# Nanobody variants against endoribonuclease YoeB

The target is the bacterial endoribonuclease YoeB.

Target sequence: MGKIRQKIYRKIVELIKDIDRSPFLGLGKPEPLKYELSGFWSRRINDEHRLVYQVTDTEIVIIACKYHYAE

Starting nanobody, numbered sequentially along the chain: QVQLVESGGGLVQAGDSLRVSCAGSGFTFSYYNIGWFRQAPGKEREFVASIILNVVTLYADSVRGRFTISRDNAESMMYLQMNSLKPEDTAVYYCAAWLFSIKNGGLSIAYAYWGQGTQVTVSS

Here is the predicted structure of the unmutated complex.
């Protein structure tokens, strides 16, 4: 496994734990998303990638999302 | 309704290449993690390859360097390019799409969808 992939993996694990503990505050500059992703939140994995998620009554659902939000 | 439909399976000889495809419909394909799994007769279904969170690409050790997973979000397609095929690659290949959810302090798989499978047979 490459060093860059291990770093990204560790960051994702870190963010998931932080989201579970505190969905709207914490690591990775949490922010609510707008437009077509309204109702979702993001945390920064790195300069190119976001971890995007939605908090529901029963779970926190994570979606795959490249950095290409509508303006 | 959600659908995943594989195509491109067949009979090939050892050393050949084969590309299998999977078309997704009825859901927002670009949001989903995607992957390929396979099941040989008498064995449990095993992981082959995946693209996770649009960030991480993973391969089983047995296929690393020979197989390449890819996706085309604009066309809602995923692919598995299989090179240097071996008889032990013989299996029904399934595409899958899923989301993760956070429950009980950990990740779990949610909203998983599976294709019907396509047979790949590699003769010696």

All structures and binding effects described here are computed predictions, not experimental measurements.

## The CDR1 and CDR2 contacts

The first variant changes the binder's leucine 53 to serine, threonine 57 to methionine and serine 101 to glutamine. Taken as a set, these changes are predicted to disfavor binding strongly. Leu53 rests against target Ile12 and Leu51, which the small, polar serine only grazes. Gln101 gives up the hydrogen bond from Ser101 to target Glu59, while Met57 keeps the backbone hydrogen bond to target Arg5. Either loss may contribute, and the starting design remains the parent.

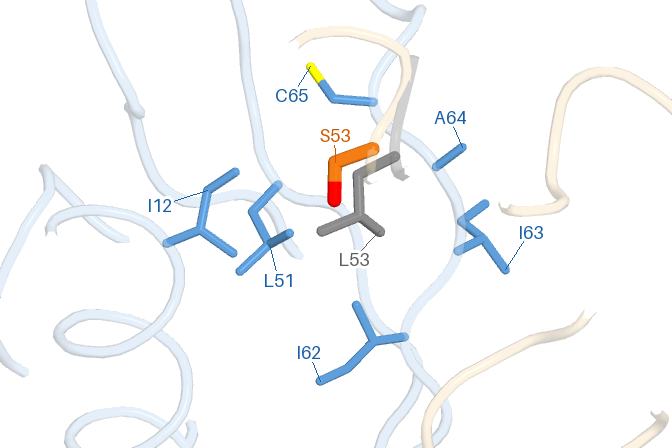
Leucine 53 to serine near target Ile12, Leu51 and Ala64, with the old side chain in gray, the new one in orange and target residues in blue. Throughout, dashed lines are the polar contacts of just the one model drawn; the text follows the consensus of the predictions, so the two can differ.

The next variant changes tyrosine 31 to proline, asparagine 33 to tryptophan and tyrosine 111 to phenylalanine. Its predicted affinity, set against the parent, comes out far behind. Tyr31 lies against target Leu37 and Ile63 and pairs its backbone with target Ala64. Proline, which lacks both the aromatic ring and a backbone NH, keeps little of this, and Phe111 loses contact with target Glu59 and Val61. Trp33 reaches target Leu51, Ala64 and the backbone of Ile62, but the binder shifts on the target, and the new contacts apparently do not compensate. The parent is retained.

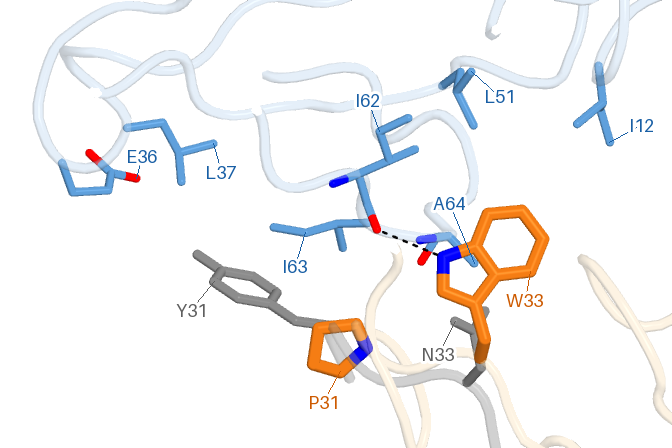
Tyrosine 31 to proline and asparagine 33 to tryptophan, with target Leu37, Leu51, Ile63 and Ala64.

## CDR3 along the target strand and helix

Changing valine 56 to phenylalanine and isoleucine 102 to lysine is expected to give much worse binding. Ile102 sits among target Ile16, Ile19, Asp20, Ile60 and Ile62, a largely hydrophobic pocket between helix and strand. Lysine forms a salt bridge with Asp20 but stops packing against Ile19, Ile60 and Ile62. Placing a charge here probably costs more than Phe56 gains against target Arg5, Ile8, Tyr9 and Ile12. Neither change is kept.

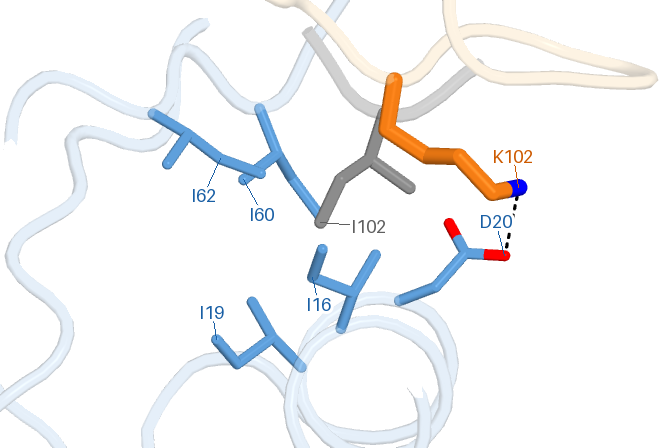
Isoleucine 102 to lysine among target Ile16, Ile19, Asp20, Ile60 and Ile62.

In silico, changing serine 101 to valine and lysine 103 to arginine improves affinity over the parent. Val101 gives up the hydrogen bond to target Glu59 but packs against both that residue and target Val61, and its branched side chain suits an extended backbone. Arg103 forms a salt bridge with Glu59, where lysine only made packing contact. These gains seem to outweigh some lost packing by binder Leu99 and Tyr111. Both changes pass into the new parent.

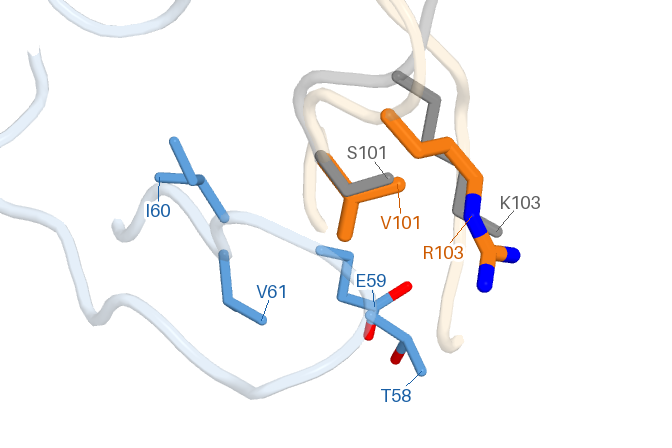
Serine 101 to valine and lysine 103 to arginine beside target Glu59 and Val61.

Taken together, threonine 57 to glutamate, isoleucine 102 to tyrosine and arginine 103 to histidine appear in the model to disfavor binding heavily. Tyr102 hydrogen-bonds to target Asp20 but loses the packing against target Ile16, Ile19 and Ile62. His103 exchanges the salt bridge for contact with target Thr58, and Glu57 here lacks the backbone hydrogen bond to target Arg5. With losses at every changed site, the cause cannot be assigned to one. The parent stands.

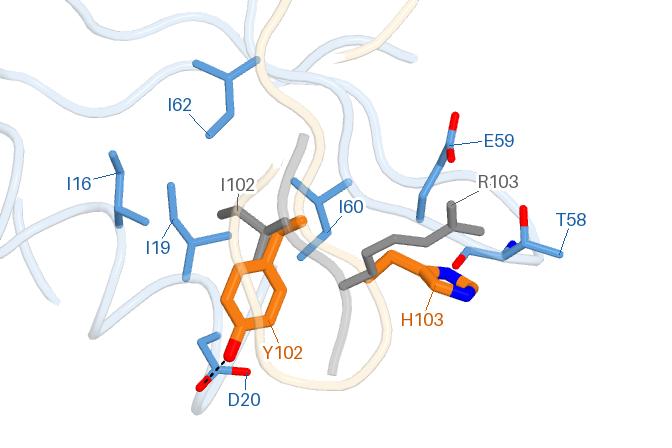
Isoleucine 102 to tyrosine and arginine 103 to histidine, with target Ile16, Asp20, Thr58 and Glu59.

With phenylalanine 100 changed to leucine and leucine 107 to arginine, computed affinity comes out behind the parent. Leu100 preserves the backbone pairing with target Ile62, and Arg107 still lies against target Ile16. Elsewhere, binder Thr57 loses its bond to target Arg5, and binder Val101 its packing against target Glu59. A charge beside the hydrophobic Ile16 may be unfavorable, but the contacts at the changed sites do not explain the decline. The variant is set aside.

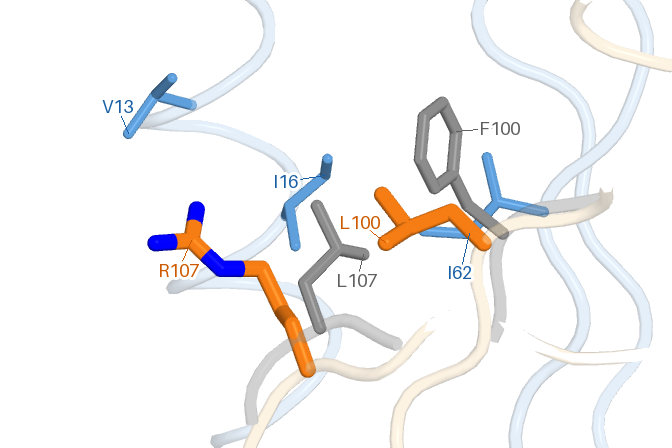
Phenylalanine 100 to leucine and leucine 107 to arginine, with target Val13, Ile16 and Ile62.

## CDR2 and the rim of the interface

For valine 55 to isoleucine with leucine 58 to asparagine, the prediction is better binding. Ile55 meets the same target residues as valine, Ile8 and His49, and its extra carbon may fill the space more fully. Leu58 has no stable target contact, whereas Asn58 hydrogen-bonds to target Arg5. Either change could account for the gain, and both are carried forward.

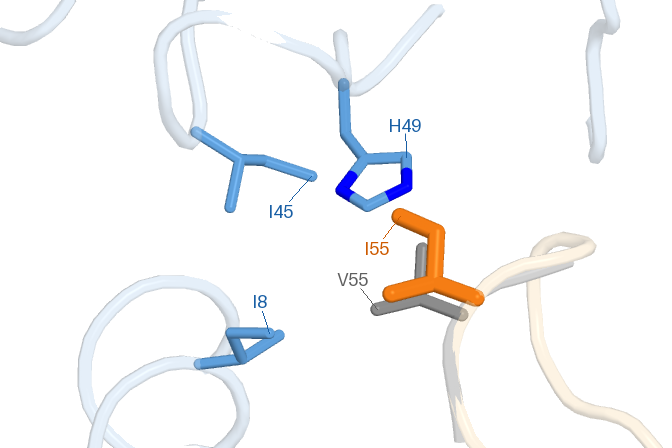
Valine 55 to isoleucine beside target Ile8, Ile45 and His49.

As a group, asparagine 58 to arginine, glycine 105 to leucine and tyrosine 111 to phenylalanine are predicted to disfavor binding. Arg58 loses the hydrogen bond to target Arg5, whose positive charge makes it a poor partner. Gly105 only brushes target Asp20, and Leu105 finds no lasting contact. Phe111 leans on target Val61 but lacks the hydroxyl that bonded to target Glu59. The missing polar contacts are a plausible cause, and the parent is unchanged.

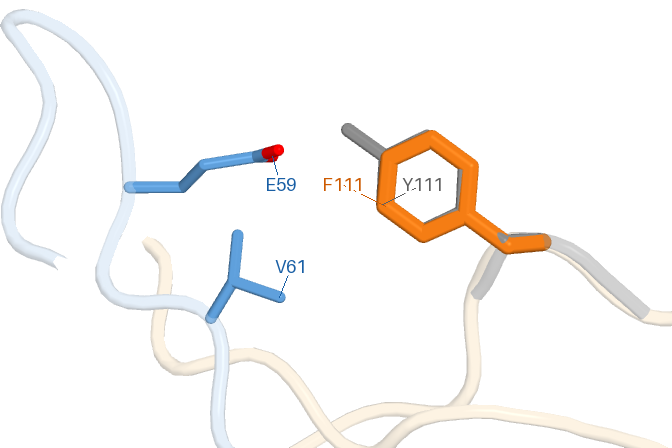
Tyrosine 111 to phenylalanine, with target Glu59 and Val61.

In silico, changing leucine 53 to serine and phenylalanine 100 to aspartate lowers affinity sharply relative to the parent. Ser53 again scarcely reaches target Ile12 and Leu51. Asp100 keeps the backbone pairing with target Ile62 but not the packing that phenylalanine provides in this parent, and binder residues 56 to 58 let go of target Arg5. Both Ser53 variants fare very poorly, suggesting a need for hydrophobic bulk there, although neither isolates the change. This one is also discarded.

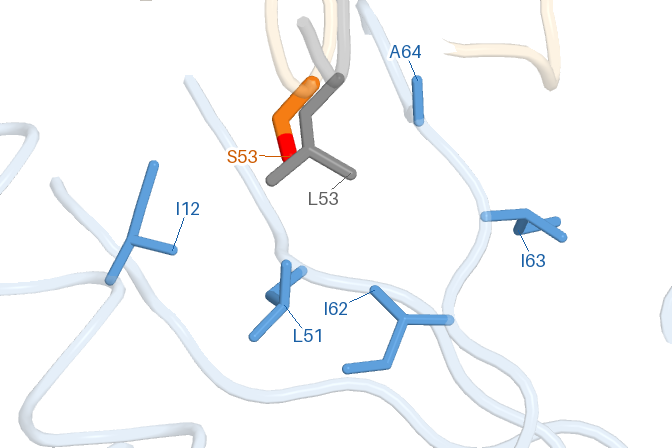
Leucine 53 to serine, with target Ile12, Leu51, Ile62 and Ala64.

A variant changing asparagine 58 to aspartate, serine 108 to proline and alanine 112 to leucine comes out about even with the parent in predicted affinity. Asp58 turns the hydrogen bond with target Arg5 into a salt bridge, while positions 108 and 112 make no steady contact before or after. Binder Leu99, Gly105 and Leu107 gain contacts, but Leu53 and Val101 lose packing. These effects may cancel, or the salt bridge may add little over a neutral hydrogen bond. The parent stays in place.

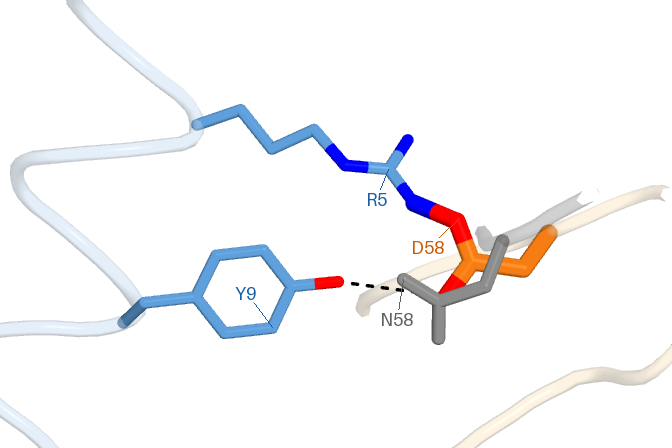
Asparagine 58 to aspartate near target Arg5 and Tyr9.

## The CDR3 pocket and the surrounding loops

For serine 30 to histidine with isoleucine 102 to phenylalanine, much worse binding is expected. Position 30 only skims target Ala64 and Cys65 with either side chain. Phe102 retains target Ile16, Asp20 and Ile60 but loses Ile19 and Ile62, and binder Leu53 and Leu107 also lose packing. Hydrophobicity alone seems insufficient, since a flat ring does not reproduce the fit of branched isoleucine. The changes are dropped.

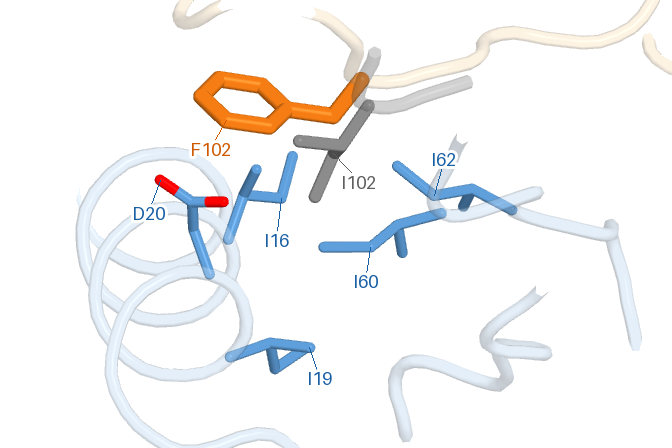
Isoleucine 102 to phenylalanine among target Ile16, Ile19, Asp20, Ile60 and Ile62.

Taken as a pair, asparagine 54 to tryptophan and isoleucine 102 to tryptophan are computed to disfavor binding. Trp54 trades a hydrogen bond to the backbone of target Ala64 for broader packing across target His49, Ala64, Cys65 and Lys66. Trp102 reaches target Lys17 and hydrogen-bonds to target Asp20, yet it too misses Ile19 and Ile62 in the pocket. Binder Leu53, Asn58 and Leu107 lose contacts as well. The added surface may explain why the decline is smaller than with phenylalanine, but the parent is retained.

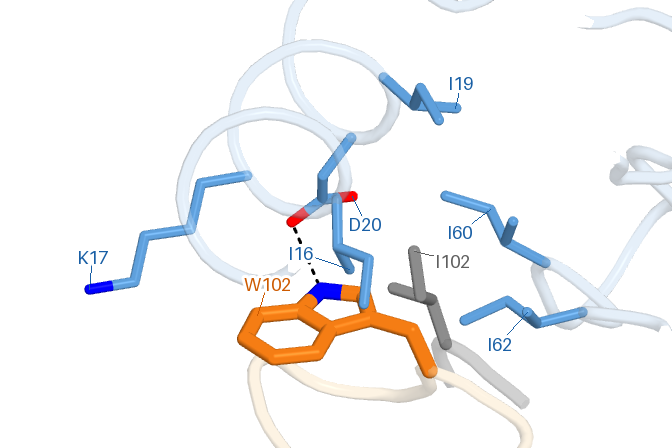
Isoleucine 102 to tryptophan, with target Ile16, Lys17, Ile19, Asp20 and Ile62.

In silico, changing isoleucine 109 to proline and tyrosine 111 to asparagine leaves affinity on par with the parent. Position 109 has no stable target contact in either form. Asn111 loses the hydrogen bond to target Glu59, while binder Leu99 gains packing against target Val61 and the backbone of binder Gly105 bonds to target Asp20. The Tyr111 bond therefore seems dispensable or easily offset, which suggests that the earlier Phe111 variants suffer mainly from their other changes. The variant is not adopted.

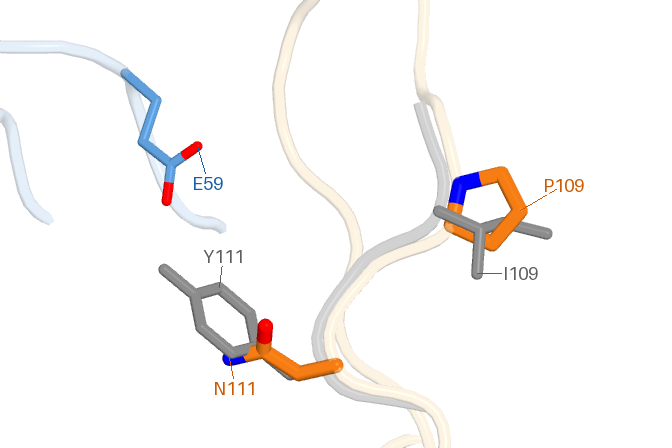
Tyrosine 111 to asparagine and isoleucine 109 to proline, with target Glu59.

With isoleucine 55 changed to leucine and isoleucine 102 to valine, modelled affinity falls behind the parent. Leu55 keeps the contacts with target Ile8 and His49. Val102 holds the backbone pairing with target Ile60, but its side chain packs only against target Asp20. Being one carbon shorter, valine probably leaves the hydrophobic pocket underfilled, though an effect at position 55 cannot be excluded. Both isoleucines stay.

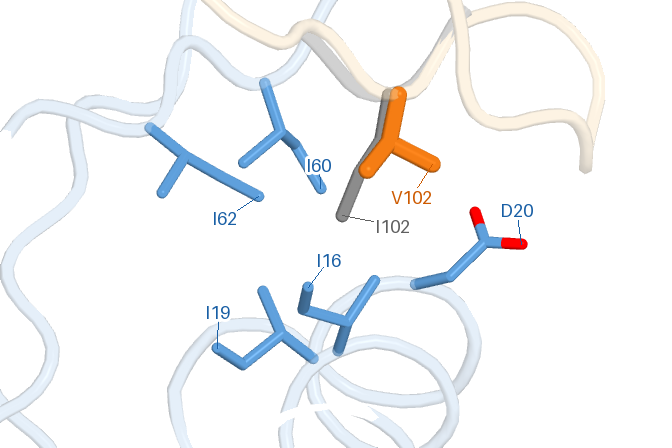
Isoleucine 102 to valine among target Ile16, Ile19, Asp20, Ile60 and Ile62.

For valine 56 to leucine, threonine 57 to glutamate and alanine 112 to aspartate, the prediction is stronger binding. Val56 packs only against target Arg5, whereas the longer leucine extends along the helix to Ile8 and Tyr9. Glu57 keeps the backbone hydrogen bond to target Arg5, and its charge may complement that residue. Position 112 still has no steady contact. The wider packing is the most visible gain, though it is not tested alone. This variant becomes the parent.

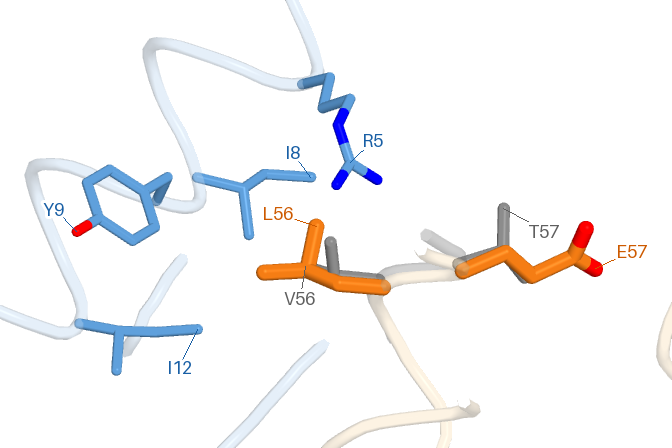
Valine 56 to leucine and threonine 57 to glutamate, with target Arg5, Ile8, Tyr9 and Ile12.

In combination, asparagine 33 to histidine, isoleucine 102 to glutamate and leucine 107 to glutamine are predicted to disfavor binding strongly. Glu102 brings a negative charge close to target Asp20 and loses packing against target Ile19, Ile60 and Ile62. Gln107 hardly reaches target Ile16, against which leucine rests. His33 adds a hydrogen bond to the backbone of target Ile62 and packs against target Ile63 and Ala64, but repulsion and lost hydrophobic contact probably dominate. None of these changes is kept.

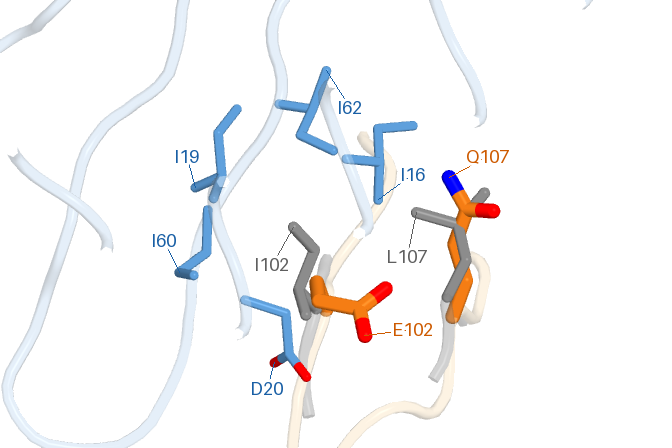
Isoleucine 102 to glutamate and leucine 107 to glutamine, with target Ile16, Ile19, Asp20 and Ile62.

## The whole interface

The best design changes valine 55 to isoleucine, valine 56 to leucine, threonine 57 to glutamate, leucine 58 to asparagine, serine 101 to valine, lysine 103 to arginine and alanine 112 to aspartate. It is predicted to bind far better than the starting nanobody, and its interface is modelled with confidence.

Final sequence: QVQLVESGGGLVQAGDSLRVSCAGSGFTFSYYNIGWFRQAPGKEREFVASIILNILENYADSVRGRFTISRDNAESMMYLQMNSLKPEDTAVYYCAAWLFVIRNGGLSIAYDYWGQGTQVTVSS

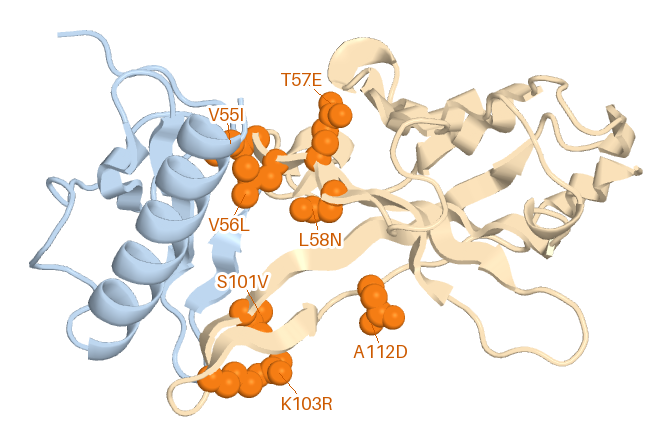
The final complex, with the target in pale blue, the binder in pale orange and the side chains that differ from the start as orange spheres.

The predictions favor a binder that pairs its backbone with the target and fits hydrophobic side chains closely alongside. Binder residues 31, 100 and 102 supply the pairing, with target Ala64, Ile62 and Ile60 respectively. The clearest preference is for isoleucine at 102. Every variant with a charged, aromatic or shorter residue there loses predicted affinity, even with a new bond to target Asp20, although each also carries other changes. With less evidence, the predictions favor keeping the binder's aromatic Tyr31 and Phe100 and aliphatic Leu53 and Leu107.

Around this core, the favored binder has aliphatic residues at 55 and 56 against target Ile8 and its neighbors, and valine at 101 against target Val61. It meets target Glu59 with arginine at 103, and target Arg5 with the backbone of 57 and a hydrogen-bond acceptor at 58. Binder positions 108, 109, 111 and 112 appear more tolerant. The predictions argue against proline at 31, arginine at 58, polar or charged replacements at 53, 100 and 107, and above all against trading the close fit of Ile102 for bulk or a polar contact.